# Nanobody substitutions against a DUF4296 domain-containing protein

The target was a DUF4296 domain-containing protein from Cytophagales, possibly one domain of a longer chain. Its site was largely helical, mixing hydrophobic and charged side chains, with loops alongside. All structures and binding outcomes described here were computed by a model, and none was measured.

Target sequence: MKKLKLIIPIVIFLVSCGKNKLPEGILDEDKMVSVLIDIHIAEGLVSTLPINYDSSRTMYPMFENEVFRKHNVADSVFHRSLEYYLANPRIIDRIYARTIDSLNVIEKSGNTKETDDLPQ

Starting nanobody: QWQLVESGGGLVQAGGSLRLSCTASGFTSGPLAMGWYRQTAGNEREWVALINYHGIILYADSVKGRFTISRDNAKNTVYLQMNSLKPEDTAVYYCTANVRDRGGGYIVYWGQGTPVTVSS

Structure prediction before any mutation:
């Protein structure tokens, strides 16, 4: 005789349709880029200072803390967000490309030497 | 020919104030960070204050609360407002500019220095 098994696995999860695709506590891409620009500047600055190794080991965390404070971002939130984006090669590649492009724009806007157009 | 031109040094009584300024010119790539160092008779060069393009700031503990660094990105100029000066602030003050090179490394450039003497 017929055995009737009724399985009702109806959990309709609406995939978040659209607006906020990020997990709670993950910085959006724009914010990640803004923070990463200042992290890159801090790393470069400390690496070029004529200070001893012990001073450089303490100065970078101090600068990093000021970056997080300025952006109103907790250290842990930034590091979780970085881990999240590192797991997605397409997104992290875009974030890095945007970061480098912004550094290039800053550098071009601060260029004080005229090329070929004026004798200087 | 790049230049970093400092001004504003001099002789001042303890408790007084001075404002240093430094303008970067002739650079092919705009400075990502600027700052101030000082060198005393003991021959140790020490950082005083650093500021990145976006206004992220770091102060040495010895000057925190008395000195204020700022910059004007349009003019590639950095300022150091020095208040509540003490005899131990007597030094030659050097402006710095940190520039990112094409290879992703960083180069630090130095001014000639401006003497500051704080008399007791």
């Amino acid at each position: 005789m017929k055995k009737l098994k009724l399985i009702i696995p109806i959990v309709i999860f609406l995939v978040s349709c659209g607006k906020n695709k990020l997990p709670e506590g993950i910085l959006d891409e724009d914010k990640m880029v803004s923070v990463l620009i200042d992290i890159h500047i801090a790393e470069g600055l400390v690496s070029t200072l004529p200070i001893n190794y012990d001073s450089s080991r303490t100065m970078y965390p101090m600068f990093e803390n000021e970056v997080f404070r300025k952006h109103n971002v907790a250290d842990s939130v930034f590091h979780r967000s970085l881990e999240y984006y590192l797991a997605n090669p397409r997104i992290i590649d875009r974030i890095y490309a945007r970061t480098i492009d912004s550094l290039n724009v800053i550098e071009k806007s601060g260029n004080t030497k005229e090329t070929d157009d004026l004798p200087q | 020919q790049w230049q970093l031109v400092e001004s504003g040094g001099g002789l001042v009584q303890a408790g007084g104030s001075l404002r240093l300024s430094c303008t970067a010119s002739g650079f092919t790539s705009g400075p990502l960070a600027m700052g101030w160092y000082r060198q005393t008779a003991g021959n140790e060069r020490e950082w005083v204050a650093l500021i990145n393009y976006h206004g992220i700031i770091l102060y040495a503990d010895s000057v925190k609360g008395r000195f204020t660094i700022s910059r004007d990105n349009a003019k590639n100029t950095v300022y150091l407002q020095m208040n509540s000066l003490k005899p131990e602030d007597t030094a030659v003050y050097y402006c710095t500019a940190n520039v990112r090179d094409r290879g992703g490394g960083y180069i630090v450039y130095w001014g000639q220095g401006t003497p500051v003497t704080v008399s007791s």

Numbering is sequential along each chain and follows no antibody scheme. At the start, the binder's CDR1 lay against the target from Leu103 to Lys113. CDR2 met target Asp38 and the helix from Met59 to Lys70, while CDR3 reached target Gly44, Thr48, Asn104 and Glu107.

## Trial 1: G30R + V108A

G30R in CDR1 with V108A in CDR3 was predicted to be beneficial, and both were carried forward. Binder Gly30 had offered only a backbone hydrogen bond to target Glu107. Arginine kept it, lay against target Ile106 and Glu107, and hydrogen-bonded to Ser109 and the Ile106 backbone. Binder Ala108 gave up most of valine's contact with target Thr48, and CDR1 lost its bonds to target Thr112. The arginine's reach plausibly outweighed these losses, though neither substitution was tested alone.

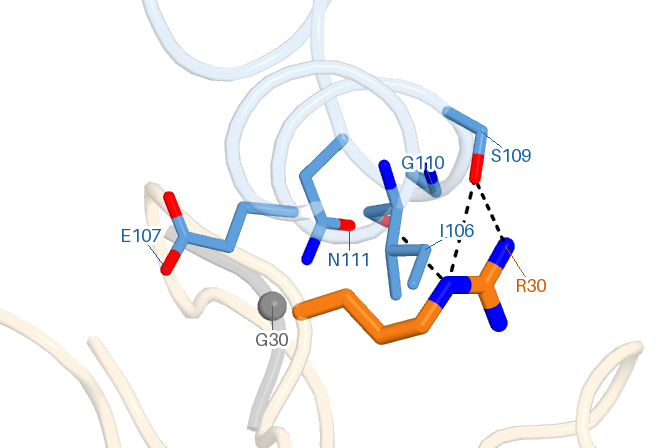
G30R is shown with the old side chain gray, the new one orange, and target residues including Ile106, Glu107 and Ser109 blue. Dashes in these pictures mark polar contacts in a single prediction; some don't hold up in repeat predictions, and the text doesn't count them.

## Trial 2: I56M + Y59V

The CDR2 pair I56M + Y59V scored far below the best design so far. Binder Ile56 had nestled among target Asp38, Glu66, Val67 and Lys70, whereas binder Tyr59 had no lasting target contact. The variant could not be placed reliably, leaving its contacts unknown. Flexible methionine may have fitted less well than branched isoleucine, or losing the tyrosine may have unsettled the nanobody itself.

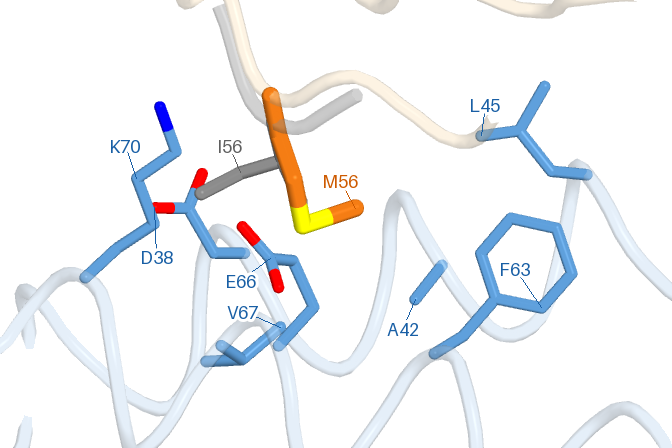
I56M is shown with target Asp38, Glu66, Val67 and Lys70.

## Trial 3: N98L

N98L, in CDR3, was predicted to be deleterious and was dropped. Binder Asn98 had rested on target Leu45 and hydrogen-bonded to Thr48. Leucine touched both, along with target Gly44, but its side chain could not form the bond. The added hydrophobic contact apparently did not repay the loss of a polar partner for the threonine.

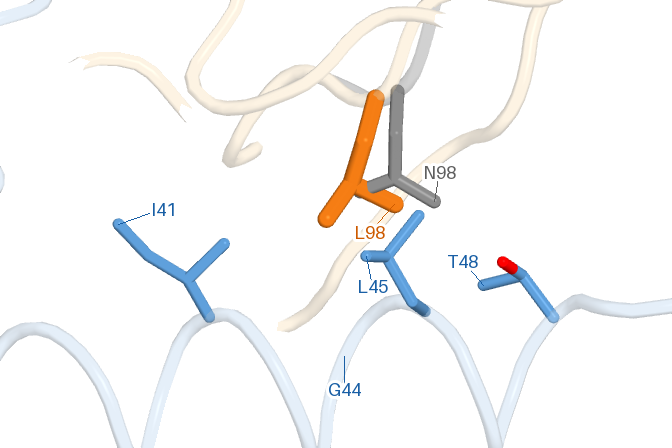
N98L appears beside target Gly44, Leu45 and Thr48.

## Trial 4: L58F + R100V

With L58F in CDR2 and R100V in CDR3, the variant scored far below the best design so far. Binder Leu58 had covered target Met59, Met62 and Phe63, while binder Arg100 had hydrogen-bonded to target Asn104 and formed a salt bridge with Glu107. No dependable complex emerged. Valine could supply neither polar interaction, a likely cost, although the phenylalanine may also have contributed.

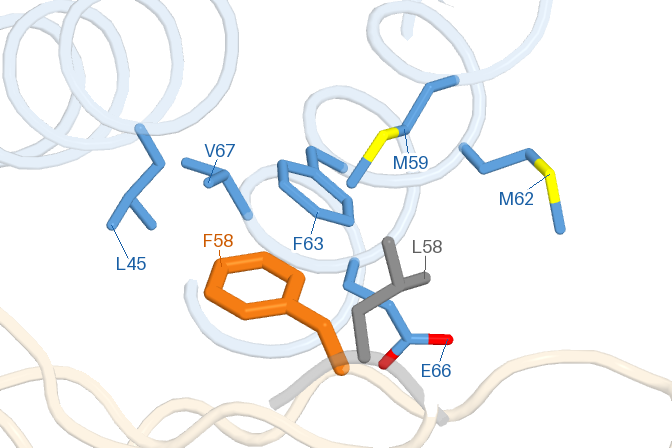
L58F is drawn with target Met59, Met62 and Phe63.

## Trial 5: Y106W

Y106W, in CDR3, scored above the best design so far and was kept. Binder Tyr106 had contacted target His40 and Gly44, hydrogen-bonding to the histidine. Tryptophan lost that bond and lay over target Ile41 and Gly44. Glycine leaves an open patch on a helix surface, which the broader indole ring probably covered better while reaching the neighbouring isoleucine.

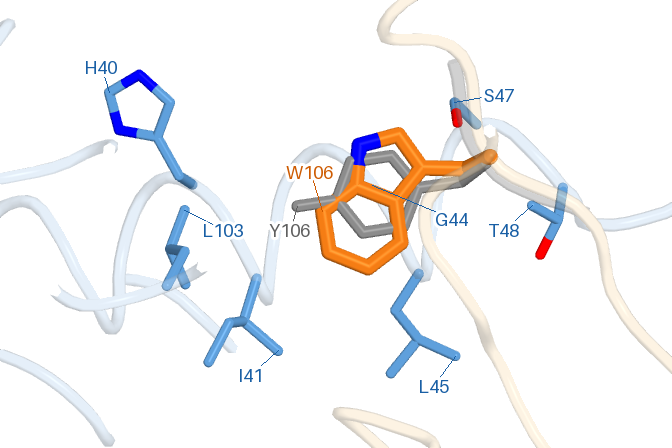
Y106W is shown near target His40, Ile41 and Gly44.

## Trial 6: N98G + R100L

The CDR3 combination N98G + R100L was predicted to be deleterious. Binder Gly98 lost asparagine's contacts with target Leu45 and Thr48. Binder Leu100 still touched target Leu103 and Glu107, with a backbone hydrogen bond to the latter, but the salt bridge and the bond to target Asn104 disappeared. The nanobody shifted, gaining framework contacts with the target from Pro50 to Asn52. These seemingly failed to replace the lost polar anchors.

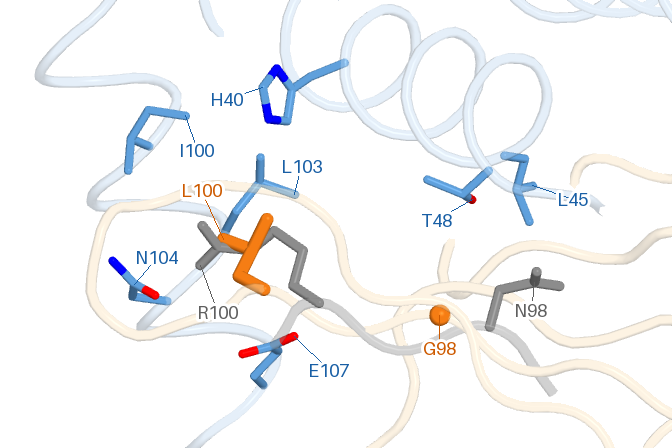
R100L and N98G appear with target Leu45, Thr48, Asn104 and Glu107.

## Trial 7: R30K + I56V

R30K in CDR1 plus I56V in CDR2 was predicted to be neutral, and the pair was not adopted. Binder Lys30 kept the backbone bond to target Glu107 and touched Ser109, but lacked arginine's hydrogen bonds to target Ile106 and Ser109. Binder Val56 reached the same target residues as isoleucine, suggesting that a slightly smaller branched side chain sufficed.

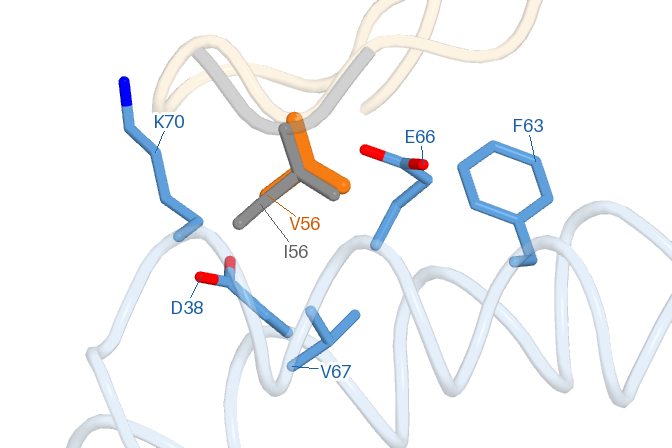
I56V is drawn among target Asp38, Phe63, Glu66, Val67 and Lys70.

## Trial 8: L32K + H54Y

Together, L32K in CDR1 and H54Y in CDR2 scored below the best design so far. Binder Leu32 had bridged target Ile41, Ile106 and Glu107, of which lysine retained only Ile41. Binder Tyr54 exchanged histidine's hydrogen bond to target Asp38 for contact with Ile37 and Ile41. Binder Arg100 also lost its salt bridge. Either a charge on a hydrophobic patch or the loss of a partner for the aspartate could explain the decline.

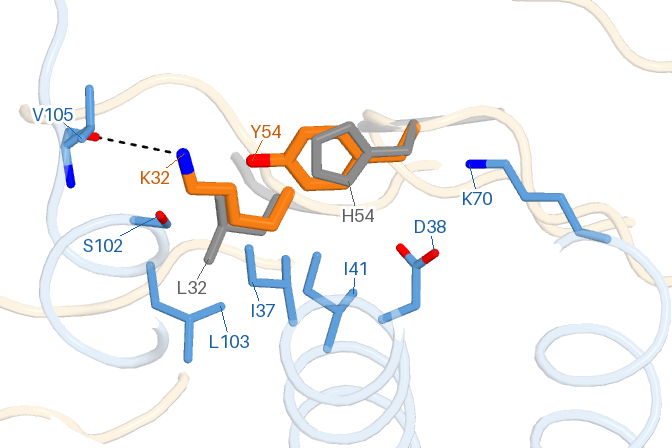
H54Y and L32K are shown with target Ile37, Asp38, Ile41 and Lys70.

## Trial 9: T28Y + I56W

T28Y in CDR1 with I56W in CDR2 was predicted to be strongly deleterious. Binder Thr28 had bonded to target Asn111 through its backbone, and binder Ile56 had sat between target Asp38 and the helix bearing Val67. The variant's placement was too uncertain to interpret. Tryptophan may have been too bulky for that space, but the tyrosine's effect could not be separated.

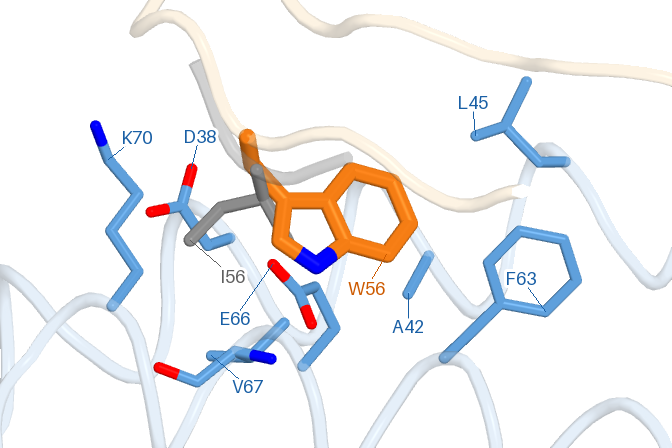
I56W appears with target Asp38, Phe63, Val67 and Lys70.

## Trial 10: R30K + R100L

Combining R30K in CDR1 with R100L in CDR3 gave a variant that scored far below the best design so far. Binder Lys30 kept only its backbone bond to target Glu107. Binder Leu100 touched only target Leu103, losing Asn104 and the Glu107 salt bridge. Since R30K had been tolerated in trial 7, R100L was the likelier cause, perhaps aggravated by removing both arginines from around the same glutamate.

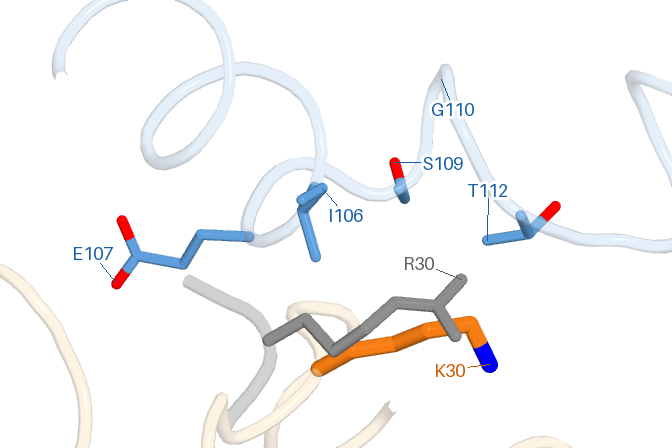
R30K is shown beside target Ile106, Glu107 and Ser109.

## Trial 11: I56A + I107L

I56A in CDR2 with I107L in CDR3 was predicted to be deleterious. Binder Ala56 lost target Asp38 and only grazed Phe63, Glu66, Val67 and Lys70, where isoleucine had packed. Binder residue 107 hardly reached target Thr48 in either form. An underfilled space at binder position 56 was therefore the simpler explanation.

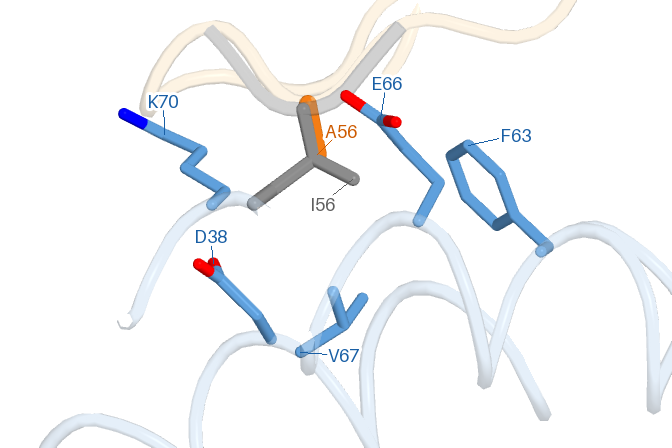
I56A is drawn with target Asp38, Phe63, Glu66, Val67 and Lys70.

## Trial 12: N98S

N98S, in CDR3, scored about level with the best design so far, so asparagine stayed. Serine preserved both the contact with target Leu45 and the hydrogen bond to Thr48. Set beside the leucine and glycine variants, this suggested that a small hydrogen-bonding side chain mattered more than its exact identity.

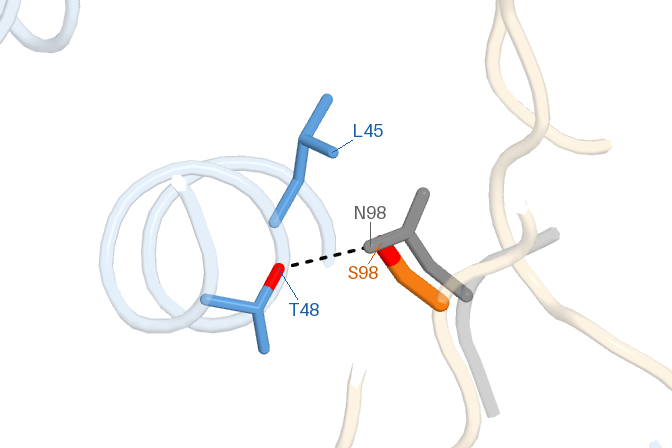
N98S appears next to target Leu45 and Thr48.

## Trial 13: H54N + L58W

The CDR2 pair H54N + L58W was predicted to be beneficial and was carried forward. Binder Asn54 maintained the hydrogen bond to target Asp38, though the backbone bond to target Lys70 went. Where binder Leu58 had touched target Met59, Met62 and Phe63, tryptophan spanned target Ala42, Leu45, Phe63 and Glu66 and hydrogen-bonded to the Phe63 backbone. Binder Tyr53 also gained contact with target Ile37 and Ile41.

Indole offers a broad surface and an NH donor that phenylalanine lacks, which may have suited this space between helices. Neither aromatic was tested alone, however, so the credit remained shared with H54N.

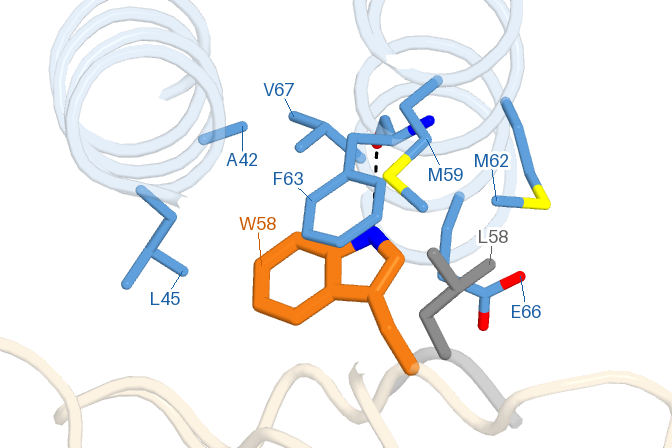
L58W is shown among target Ala42, Leu45, Phe63 and Glu66.

## Trial 14: N52I + A108L

N52I in CDR2 with A108L in CDR3 scored above the best design so far, and both were retained. Binder Ile52 traded asparagine's hydrogen bond to target Asp38 for packing against Asp38 and Ile41, while binder Tyr53 picked up a bond to that aspartate. Binder Leu108 restored the contact with target Thr48 that alanine had largely given up. The pair probably added buried surface while keeping the aspartate satisfied.

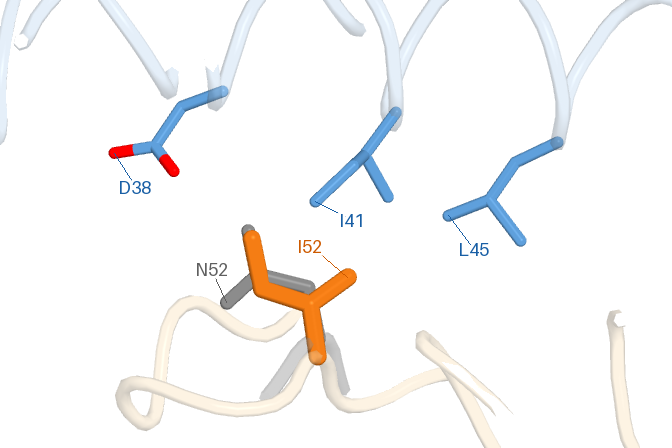
N52I is drawn beside target Asp38, Ile41 and Leu45.

## Trial 15: L32H + L50R

L32H in CDR1 plus L50R in CDR2 was predicted to be strongly deleterious. Binder His32 kept target Ile106 and Glu107 but lost Ile41, and binder Arg50 kept target Leu45 but lost Phe63. The nanobody moved, and its Arg100 no longer bonded to target Asn104. Both substitutions put polar groups where leucines had met hydrophobic surface, a plausible source of the penalty.

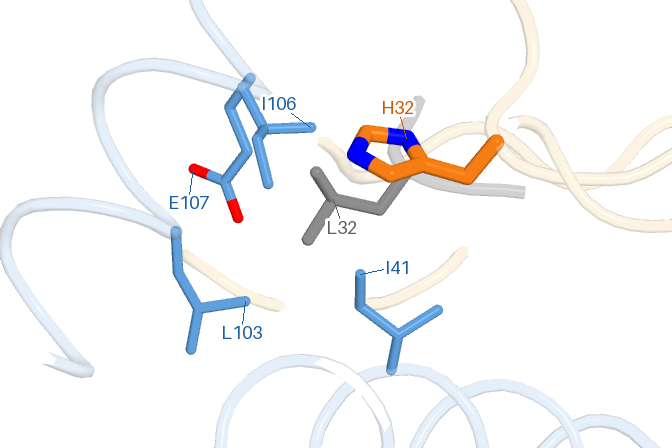
L32H appears with target Ile41, Leu103, Ile106 and Glu107.

## Trial 16: N54P + R100F

The variant carrying N54P in CDR2 and R100F in CDR3 scored far below the best design so far. It yielded no trustworthy binding geometry. Proline could not reproduce binder Asn54's hydrogen bond to target Asp38 and may have distorted the loop. Phenylalanine could not replace arginine's polar bonds to target Asn104 and Glu107. Either loss might have been responsible.

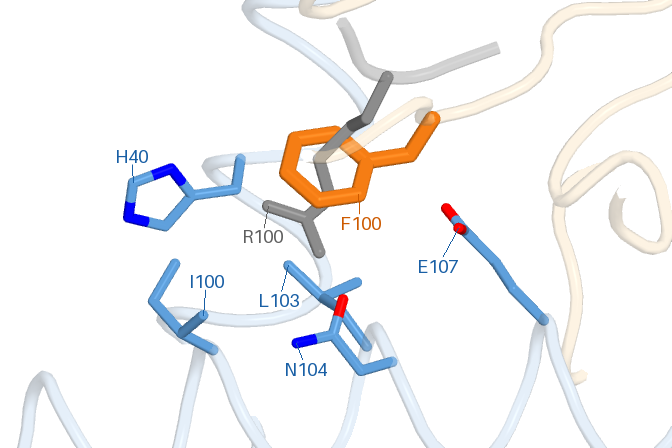
R100F is shown near target Leu103, Asn104 and Glu107.

## The resulting design: G30R + N52I + H54N + L58W + Y106W + V108L

The overall best came from trial 14. It scored far above the starting nanobody, and its interface was predicted with confidence.

Final sequence: QWQLVESGGGLVQAGGSLRLSCTASGFTSRPLAMGWYRQTAGNEREWVALIIYNGIIWYADSVKGRFTISRDNAKNTVYLQMNSLKPEDTAVYYCTANVRDRGGGWILYWGQGTPVTVSS

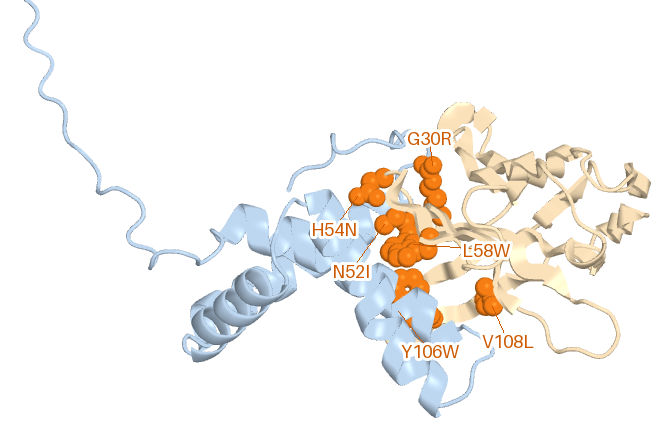
The whole final complex is shown with the target pale blue, the binder pale orange, and side chains that differ from the start as orange spheres.

## What the predictions favored

The predictions favored broad hydrophobic cover over target Ile41, Gly44, Leu45 and Phe63. Tryptophan at binder position 106 was the only gain isolated by a single substitution. Binder Trp58, Ile52 and Leu108 added packing within beneficial pairs, while binder Leu32 and Leu50 bridged hydrophobic residues on different parts of the target.

Around that core, the favored designs supplied specific polar partners: binder Arg100 for target Asn104 and Glu107, binder Arg30 for the target stretch from Glu107 to Gly110, and binder Tyr53 and Asn54 for target Asp38. Binder position 98 did best with asparagine or serine facing target Thr48, and binder position 56 with a branched, medium-sized isoleucine or valine.

The predictions argued directly against leucine at binder position 98. On evidence from paired substitutions only, they also disfavored hydrophobic replacements for binder Arg100, polar or charged residues at binder positions 32 and 50, tyrosine or proline at 54, and alanine, methionine or tryptophan at 56. Added hydrophobic surface was generally favored when the target's polar groups kept their partners.